# Side-chain requirements for a nanobody against a LexA-type DNA-binding domain protein

This site asks a binder to cover nonpolar side chains while accommodating the charges and amides beside them, which are costly to remove from water without a partner. The target is a LexA repressor DNA-binding domain-containing protein from Bacteria candidate phyla, and the binder is a 118-residue nanobody. All structures and binding effects described here are computed, and experiments would be needed to confirm them.

Target sequence: MKQQTNKNNYWNEPIMKDGLLVEISPVDWQTLTALAAYINEQGKCSPSLEDLCAVLGLADIASVSKRLSKLEKKTFEGLPVVTINRSKKLNNKGVWVYSNNKYQLHPAILTIFSLSLARKSHQTSRGD

Starting nanobody: EVQLQESGGGLVQAGGSLRLSCAASGSISSNSIMGWYRQAPGKQREVVAVILSDGTALYVDSVKGRFTISRDNAKNTVYLQMNSLKPEDTAVYYCNVIHLGSGGTEEWGKGTLVTVSS

This is the structural model for those sequences.
């Protein structure tokens, strides 16, 4: 936990001081980076397993599913590294099938990827 | 500059409920993360719950099902409804805001004490 009282200007604290890289393996980080390529401003995305398979260069979607299952069990500072919401919809044959997973990145990871996407920094919503 | 002010702490018996509020003065970016953290005596401050500007809430396992975080963006206020309180929930509770974007900045409140008696 930070010792700073009112304000902290360091975006890199999860990495430098809080042990994020100890908690997240290289394979996990690769998977998170693939998800981050699809995120919106809120750190949400919904790529298909096929999309992730292609981006990661994996042979099948079962390999992607295994990575995601391991990843969602990991926590950083007590919160999941990624939250995965799985949902079903009726297809045109009346059979329940899974829709694309909905992903929410951990706040610390969202902060890191938001900084690397410089487009978000040109918005002045902070009140400078 | 943003200043955060917590309220709603106090003494409550185990099994009881409290509602914490934290109001922000000044501008909060539309892309912000608000949250509640707690620090028990002799322990490190830990996250309790966070909420994104679209209302998405994340909780630590120890409070899931008992605590509910919410925010009112019009009032720049975050709330923590704490039900089924346990003595282990005794701590100083701090609210926090993270402004996403350039540099990423974080603001902390002064804290409010919650004591859960058995």
């Amino acid at each position: 936990m930070k010792q700073q009282t009112n304000k902290n200007n360091y975006w890199n604290e999860p990495i430098m001081k809080d042990g994020l890289l100890v908690e997240i393996s290289p394979v996990d980080w690769q998977t998170l980076t693939a998800l981050a390529a699809y995120i919106n401003e809120q750190g949400k995305c919904s790529p298909s397993l096929e999309d992730l398979c292609a981006v990661l260069g994996l042979a099948d979607i079962a390999s992607v599913s295994k990575r995601l299952s391991k990843l969602e069990k990991k926590t950083f500072e007590g919160l999941p590294v990624v939250t995965i919401n799985r949902s079903k919809k009726l297809n045109n044959k009346g059979v329940w099938v899974y829709s694309n997973n909905k992903y929410q990145l951990h706040p610390a990871i969202l902060t890191i990827f938001s900084l690397s996407l410089a487009r978000k920094s040109h918005q002045t919503s902070r009140g400078d | 500059e943003v200043q955060l002010q917590e309220s709603g702490g106090g003494l409550v018996q185990a099994g009881g409920s409290l509602r914490l509020s934290c109001a922000a003065s000044g501008s909060i970016s539309s892309n912000s993360i608000m949250g509640w953290y707690r620090q028990a005596p002799g322990k490190q401050r830990e996250v309790v719950a966070v909420i994104l500007s679209d209302g998405t809430a994340l909780y630590v396992d120890s409070v899931k099902g008992r605590f509910t975080i919410s925010r009112d963006n019009a009032k720049n206020t975050v709330y923590l409804q704490m039900n089924s309180l346990k003595p282990e929930d005794t701590a100083v509770y701090y609210c926090n805001v993270i402004h996403l974007g350039s540099g990423g900045t974080e603001e902390w409140g002064k804290g409010t004490l919650v004591t859960v008696s058995s």

Numbering is sequential along each chain rather than by an antibody scheme. Initially, binder Asp54 forms a salt bridge with target Lys44, while binder Asn31 and Ser53 hydrogen-bond to target Gln42. Binder Ile33 and Leu58 rest on target Pro107, binder Val47 and Val50 cover target Leu79, and binder Leu100 meets target Leu110 and Thr111. Each variant is made from, and compared with, the best design so far, called the incumbent.

## CDR3 and the edge of CDR1

In terms of predicted binding, Ser102Trp leaves the nanobody on par with the starting design. The CDR3 serine has no stable partner, whereas the indole lies against target Arg119. Aromatic rings often pair well with arginine, but this added contact brings no evident benefit, and serine stays.

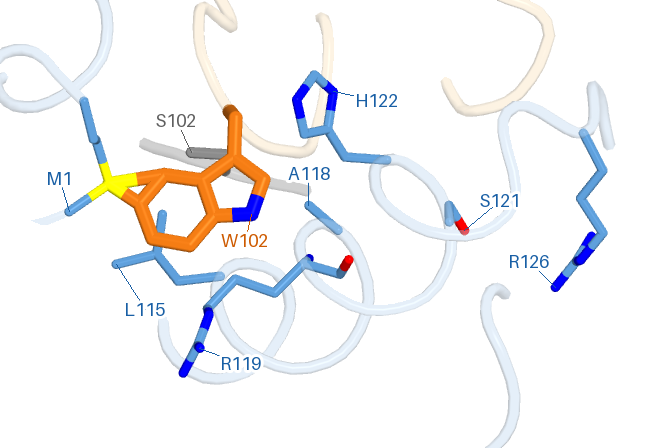
Ser102Trp near target Leu115, Ala118 and Arg119, with the old side chain gray, the new one orange and target residues blue. In every panel, a dashed line is a polar contact in that particular model; some don't hold up in repeat predictions, and the text doesn't count them.

The Gly104Leu variant, set against the incumbent, is predicted to bind more weakly. This CDR3 glycine grazes the target loop from Asn8 to Trp11, and with leucine the complex cannot be modelled reliably. Crowding or reduced backbone freedom could be responsible. Glycine is retained.

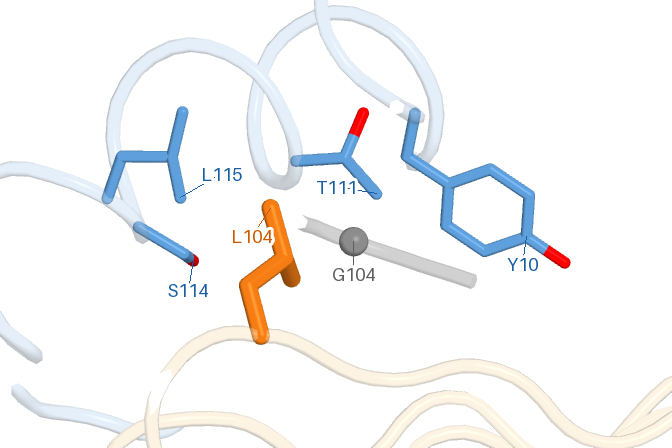
Gly104Leu with target Tyr10, Thr111, Ser114 and Leu115.

Given Ser27Asn, the variant is expected to roughly equal the incumbent in binding. Neither side chain at this CDR1 position engages the target consistently, so the exchange probably just alters a polar group facing water. It is not kept.

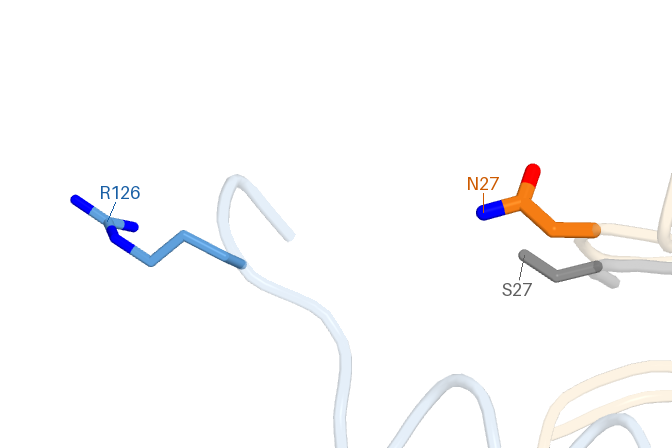
Ser27Asn with target Arg126.

Introducing Thr105Ser yields no appreciable shift in computed binding. Threonine in CDR3 leans on target Lys7, while serine, a methyl group smaller, only brushes target Asn8. The threonine contact therefore seems to contribute little, and the incumbent stands.

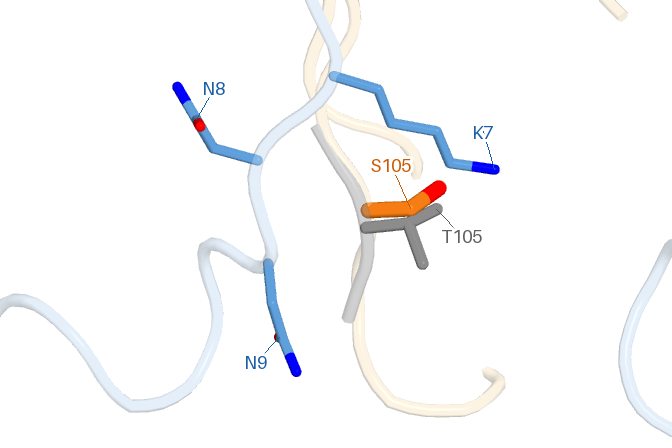
Thr105Ser beside target Lys7, Asn8 and Asn9.

## CDR2 and the surface around target Pro107

For binding the target, Leu52Tyr is predicted to make the nanobody far superior to the incumbent. Leucine only skims target Gln42, Lys44 and Gln104. Tyrosine lays its ring against target Gln104 and Pro107 and hydrogen-bonds to the backbone of target Leu105. Nearby, binder Asp54 gains packing against target Lys44, while binder Ser53 loses its hydrogen bond to target Gln42. A flat aromatic face suits a proline ring, and tyrosine plausibly fills space that leucine leaves open. This variant becomes the incumbent.

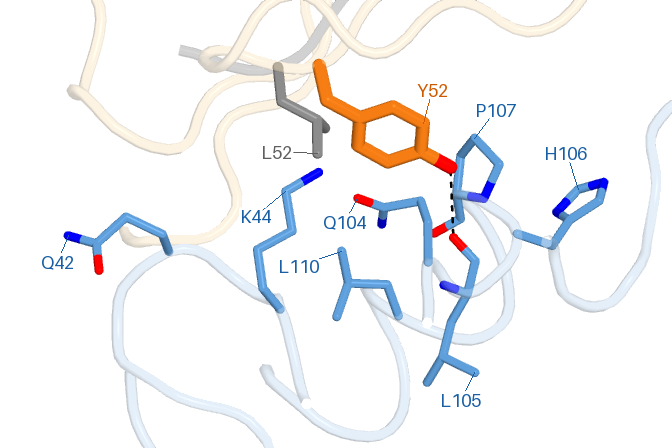
Leu52Tyr among target Gln104, Leu105 and Pro107.

Compared with that incumbent, the variant combining Tyr52Arg, Asp54Pro and Gly103Tyr is predicted to bind far more weakly. It removes both the ring against target Pro107 and the carboxylate paired with target Lys44, and enlarges a CDR3 glycine lying just within reach of target Trp11 and Leu115. No dependable binding geometry emerges, and this variant alone cannot apportion the loss. All three mutations are dropped.

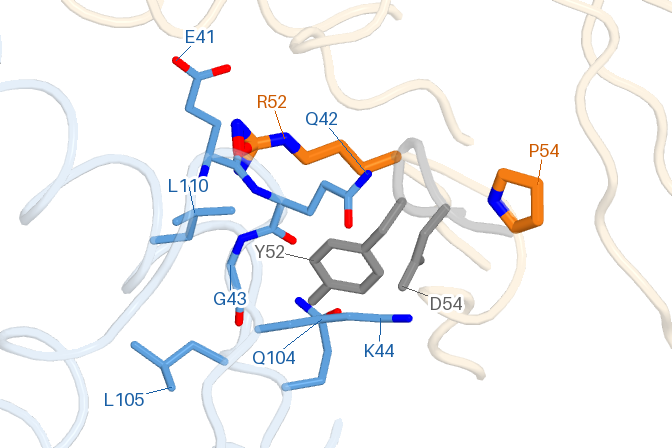
Tyr52Arg and Asp54Pro with target Gln42, Lys44 and Gln104.

Given Tyr52Leu, Tyr59Met and Leu100Ala, the variant is expected to fall far short of the incumbent. Binder Leu52 meets target Gln42 in place of the tyrosine's partners, and binder position 59 remains marginal beside target Leu79. Binder Ala100 gives up the leucine's contact with target Leu110 and Thr111 and scarcely reaches target Ser114. Undoing the earlier gain at position 52 probably explains much of the decline, although the shorter residue at 100 may add to it. The variant is discarded.

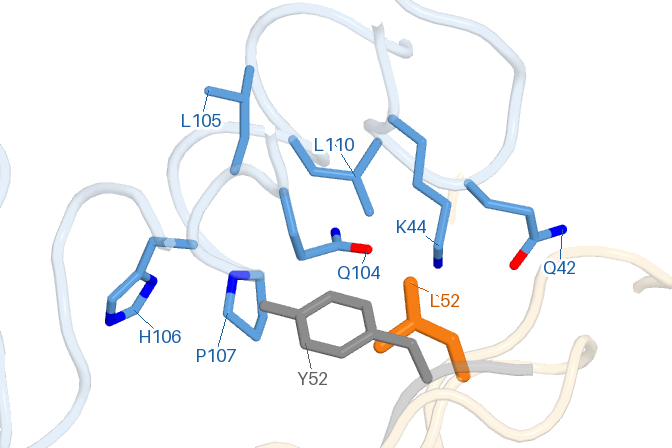
Tyr52Leu with target Gln42, Gln104 and Pro107.

Introducing Tyr52Arg alone produces a large decline in predicted binding. The ring against target Gln104 and Pro107 and the hydroxyl directed at target Leu105 are gone, and no trustworthy arrangement of the complex is found. A flexible cation may be a poor substitute for a ring, particularly near target Lys44. This mutation could by itself account for the result of the earlier triple containing it. Tyrosine stays.

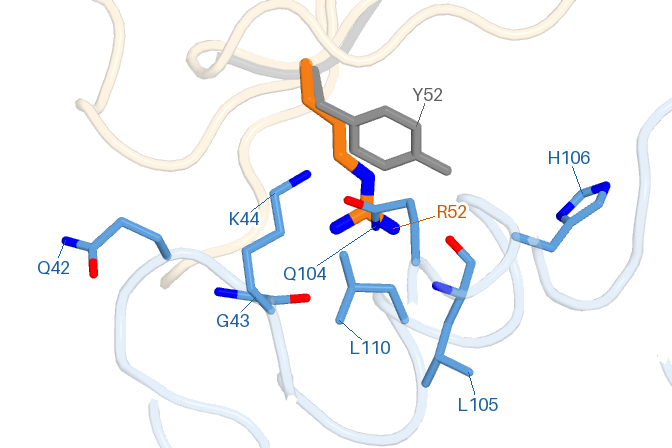
Tyr52Arg laid onto the earlier design's pose, with target Lys44, Gln104 and Leu105.

In terms of modelled binding, Tyr52Trp makes the nanobody far inferior to the incumbent. The indole touches target Lys44, Gln104, Pro107 and Leu110, but the hydrogen bond to target Leu105 disappears, the nanobody shifts, and binder Asp54 loses its packing against target Lys44. The fused rings appear too large to fit without disturbing their neighbours, so the mutation's extra contacts do not help. It is not kept.

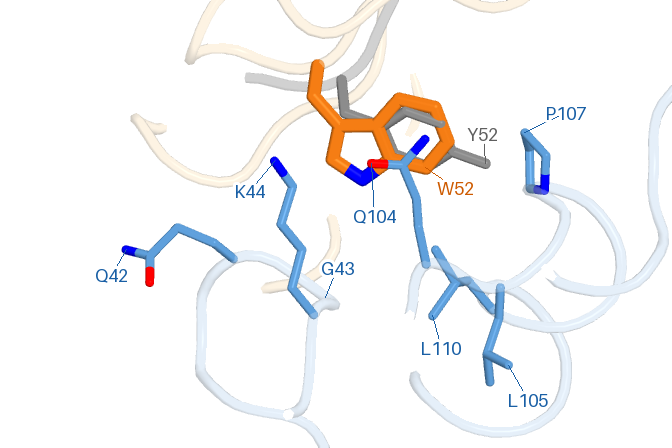
Tyr52Trp with target Lys44, Gln104, Pro107 and Leu110.

## The target's N-terminal loop and the CDR2 contact

Set against the incumbent, the Thr105Asp variant is predicted to bind more tightly. Threonine, which in the incumbent rests on target Asn8, gives way to an aspartate with no persistent partner. The new contacts arise elsewhere: binder framework Tyr37 settles against target Tyr10 and Trp11 and hydrogen-bonds to the latter. Attraction toward target Lys7 or an altered CDR3 conformation might contribute, but the aspartate's own contacts do not explain the gain. The mutation is carried forward.

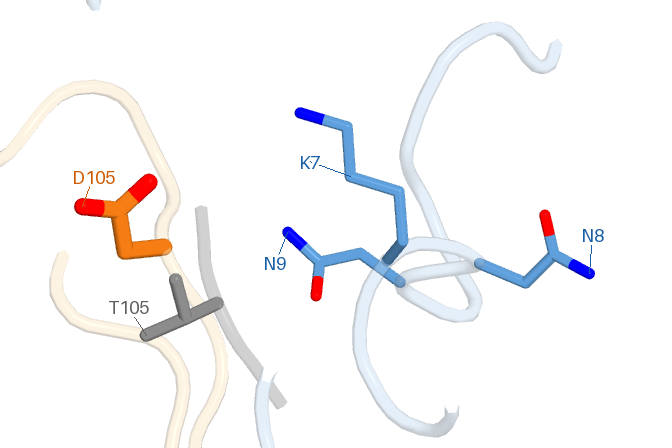
Thr105Asp beside target Lys7, Asn8 and Asn9.

With Tyr52Phe, the variant is expected to roughly match the new incumbent. Phenylalanine preserves the packing against target Gln104 and Pro107 but cannot hydrogen-bond to target Leu105, and binder Glu106 gains a backbone hydrogen bond to target Asn9. Together with the leucine, arginine and tryptophan results, this suggests that a ring of this size matters more than the hydroxyl. The incumbent keeps tyrosine.

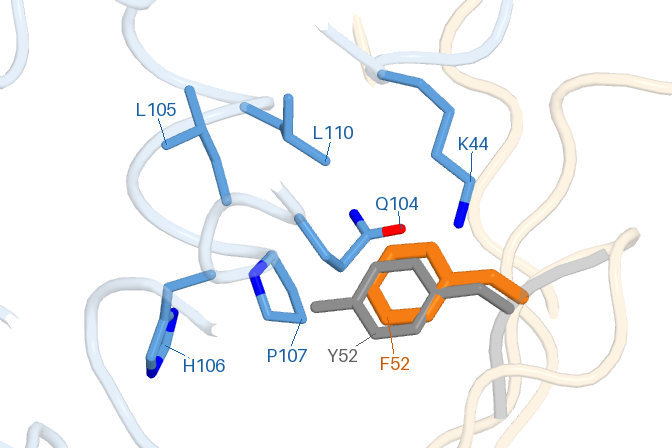
Tyr52Phe with target Gln104, Leu105 and Pro107.

Introducing Ser30Leu, Val50Leu and Glu106Tyr brings a steep decline in computed binding. Binder position 30 loses a glancing contact with target Gln42, while binder position 50 still covers target Leu79 and Pro107. Binder Glu106 lies against target Asn9 and Tyr10 and hydrogen-bonds to the backbone of target Tyr10 and Trp11, whereas tyrosine retains only the Tyr10 packing. Binder Tyr37 also releases this loop. Losing a carboxylate suited to backbone amides is a plausible cause, although no variant isolates it. None of the three is kept.

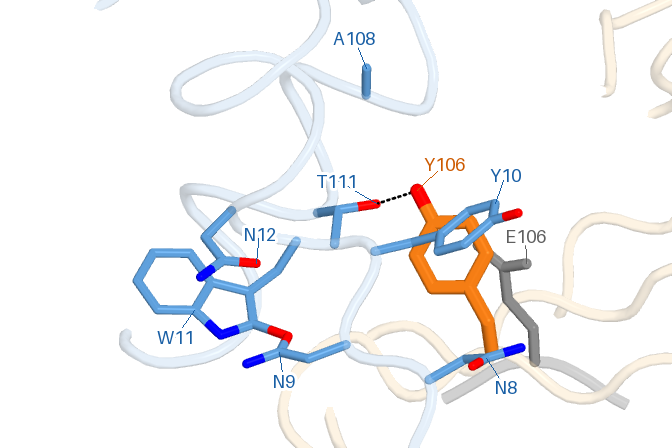
Glu106Tyr with target Asn9, Tyr10, Trp11 and Asn12.

## CDR3 between target Trp11 and the Thr111 helix

As for predicted binding, Gly104Gln leaves the nanobody inferior to the incumbent. Glycine now sits lightly against target Thr111 and Ser114. Glutamine presses on target Thr111 and Leu115, but the nanobody moves and binder Tyr37 loses its hold on target Tyr10 and Trp11. In this background, contact with the helix seems to come at the loop's expense, and the variant is set aside.

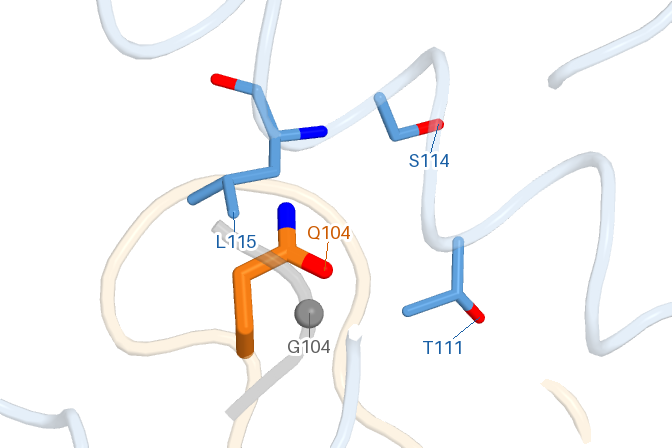
Gly104Gln with target Thr111, Ser114 and Leu115.

Relative to the incumbent, the Ile98Phe variant is computed to bind far more weakly. Isoleucine lies against target Trp11, and phenylalanine keeps that contact while adding target Thr111. The contacts alone do not explain the loss, though a rigid ring may fit poorly between loop and helix. The incumbent is unchanged.

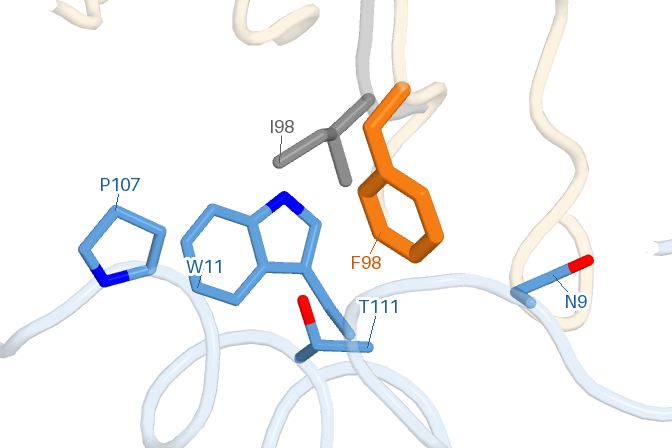
Ile98Phe with target Trp11, Pro107 and Thr111.

Given Ser30Thr, Tyr59Phe and Gly104Val, the variant is expected to lag far behind the incumbent in binding. Binder positions 30 and 59 keep their faint contacts, the former with target Gln42 and the latter with target Gly78 and Leu79. Binder Val104 loses even the glycine's light touch on the helix. The nanobody shifts, and its Ser53 and Thr56 gain hydrogen bonds to target Gln42 and Lys44, respectively, while its Tyr37 again leaves target Tyr10 and Trp11. A β-branched valine may strain CDR3, but its effect is not separated from the others. The variant is discarded.

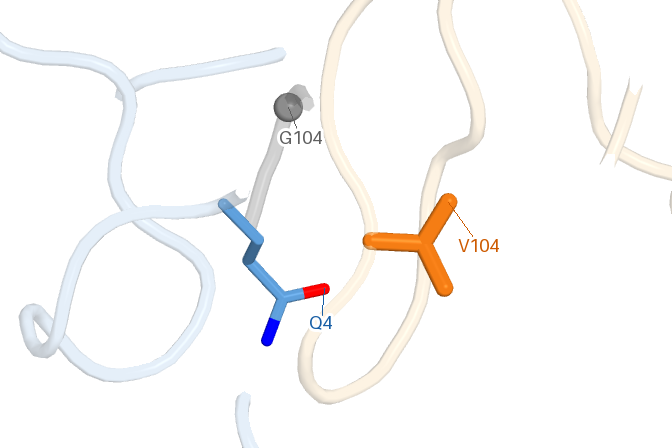
Gly104Val with target Gln4, the old binder laid onto the new pose.

Introducing Ile98Leu, Gly103Asn and Gly104Gln gives an improvement in predicted binding. Binder Leu98 keeps the isoleucine's contact with target Trp11 and adds target Thr111. Binder Asn103 has no lasting partner, whereas glycine grazes the helix. Binder Gln104, replacing a similarly marginal glycine, now bridges loop and helix: it hydrogen-bonds to target Asn12, Ser114 and the Thr111 backbone, and lies against target Asn12 and Thr111. This time binder Tyr37 stays engaged.

Elsewhere, CDR1 rearranges its contacts with target Glu41 and Gln42, binder Thr56 hydrogen-bonds to target Lys44, and binder Val50 leaves target Pro107. Because Gly104Gln alone is unfavorable, one or both accompanying mutations probably help to seat the glutamine. The gain belongs to the combination, and all three are carried forward.

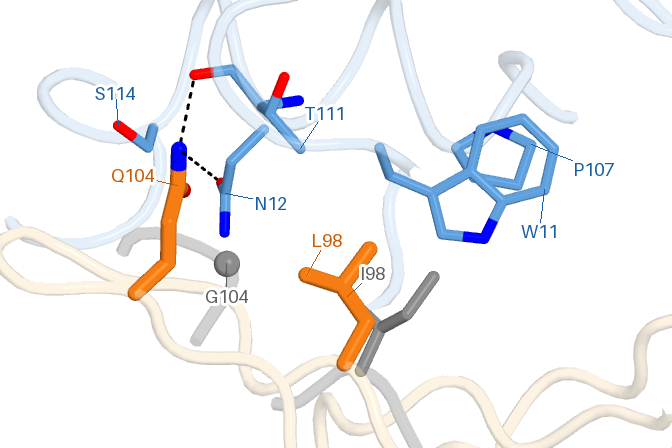
Gly104Gln and Ile98Leu with target Trp11, Asn12, Thr111 and Ser114.

## The whole interface

The best design carries Leu52Tyr, Ile98Leu, Gly103Asn, Gly104Gln and Thr105Asp. It is predicted to bind far better than the starting nanobody, and its interface is modelled with confidence.

Final nanobody: EVQLQESGGGLVQAGGSLRLSCAASGSISSNSIMGWYRQAPGKQREVVAVIYSDGTALYVDSVKGRFTISRDNAKNTVYLQMNSLKPEDTAVYYCNVLHLGSNQDEEWGKGTLVTVSS

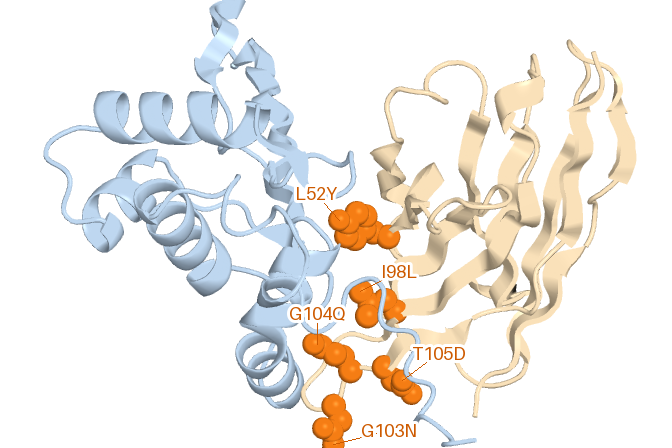
The final complex, with the target pale blue, the binder pale orange and side chains that differ from the start as orange spheres.

The predictions favor a single six-membered aromatic ring at binder position 52, either tyrosine or phenylalanine, against target Gln104 and Pro107. Around it, the best design retains an acidic Asp54 and a hydroxyl-bearing Thr56 for target Lys44, with aliphatic Ile33, Val47 and Val50 covering target Pro107 or Leu79.

They also favor engaging the target's N-terminal loop together with the neighbouring helix. Binder Tyr37 and Trp108 offer aromatic surfaces to the loop, binder Glu106 hydrogen-bonds to its backbone, and binder Asp105 appears to help indirectly. Aliphatic residues at binder positions 98 and 100 cover target Trp11 and the helix. Glutamine at binder position 104 is favored only in the company of binder Leu98 and Asn103.

The predictions argue against leucine, arginine or tryptophan at binder position 52, phenylalanine at 98, and leucine or unaccompanied glutamine at 104. Valine at 104 and replacement of binder Asp54, Leu100 or Glu106 are also suspect, though tested only in combinations. Added bulk is disfavored wherever it displaces existing interactions, even when the new side chain touches more of the target.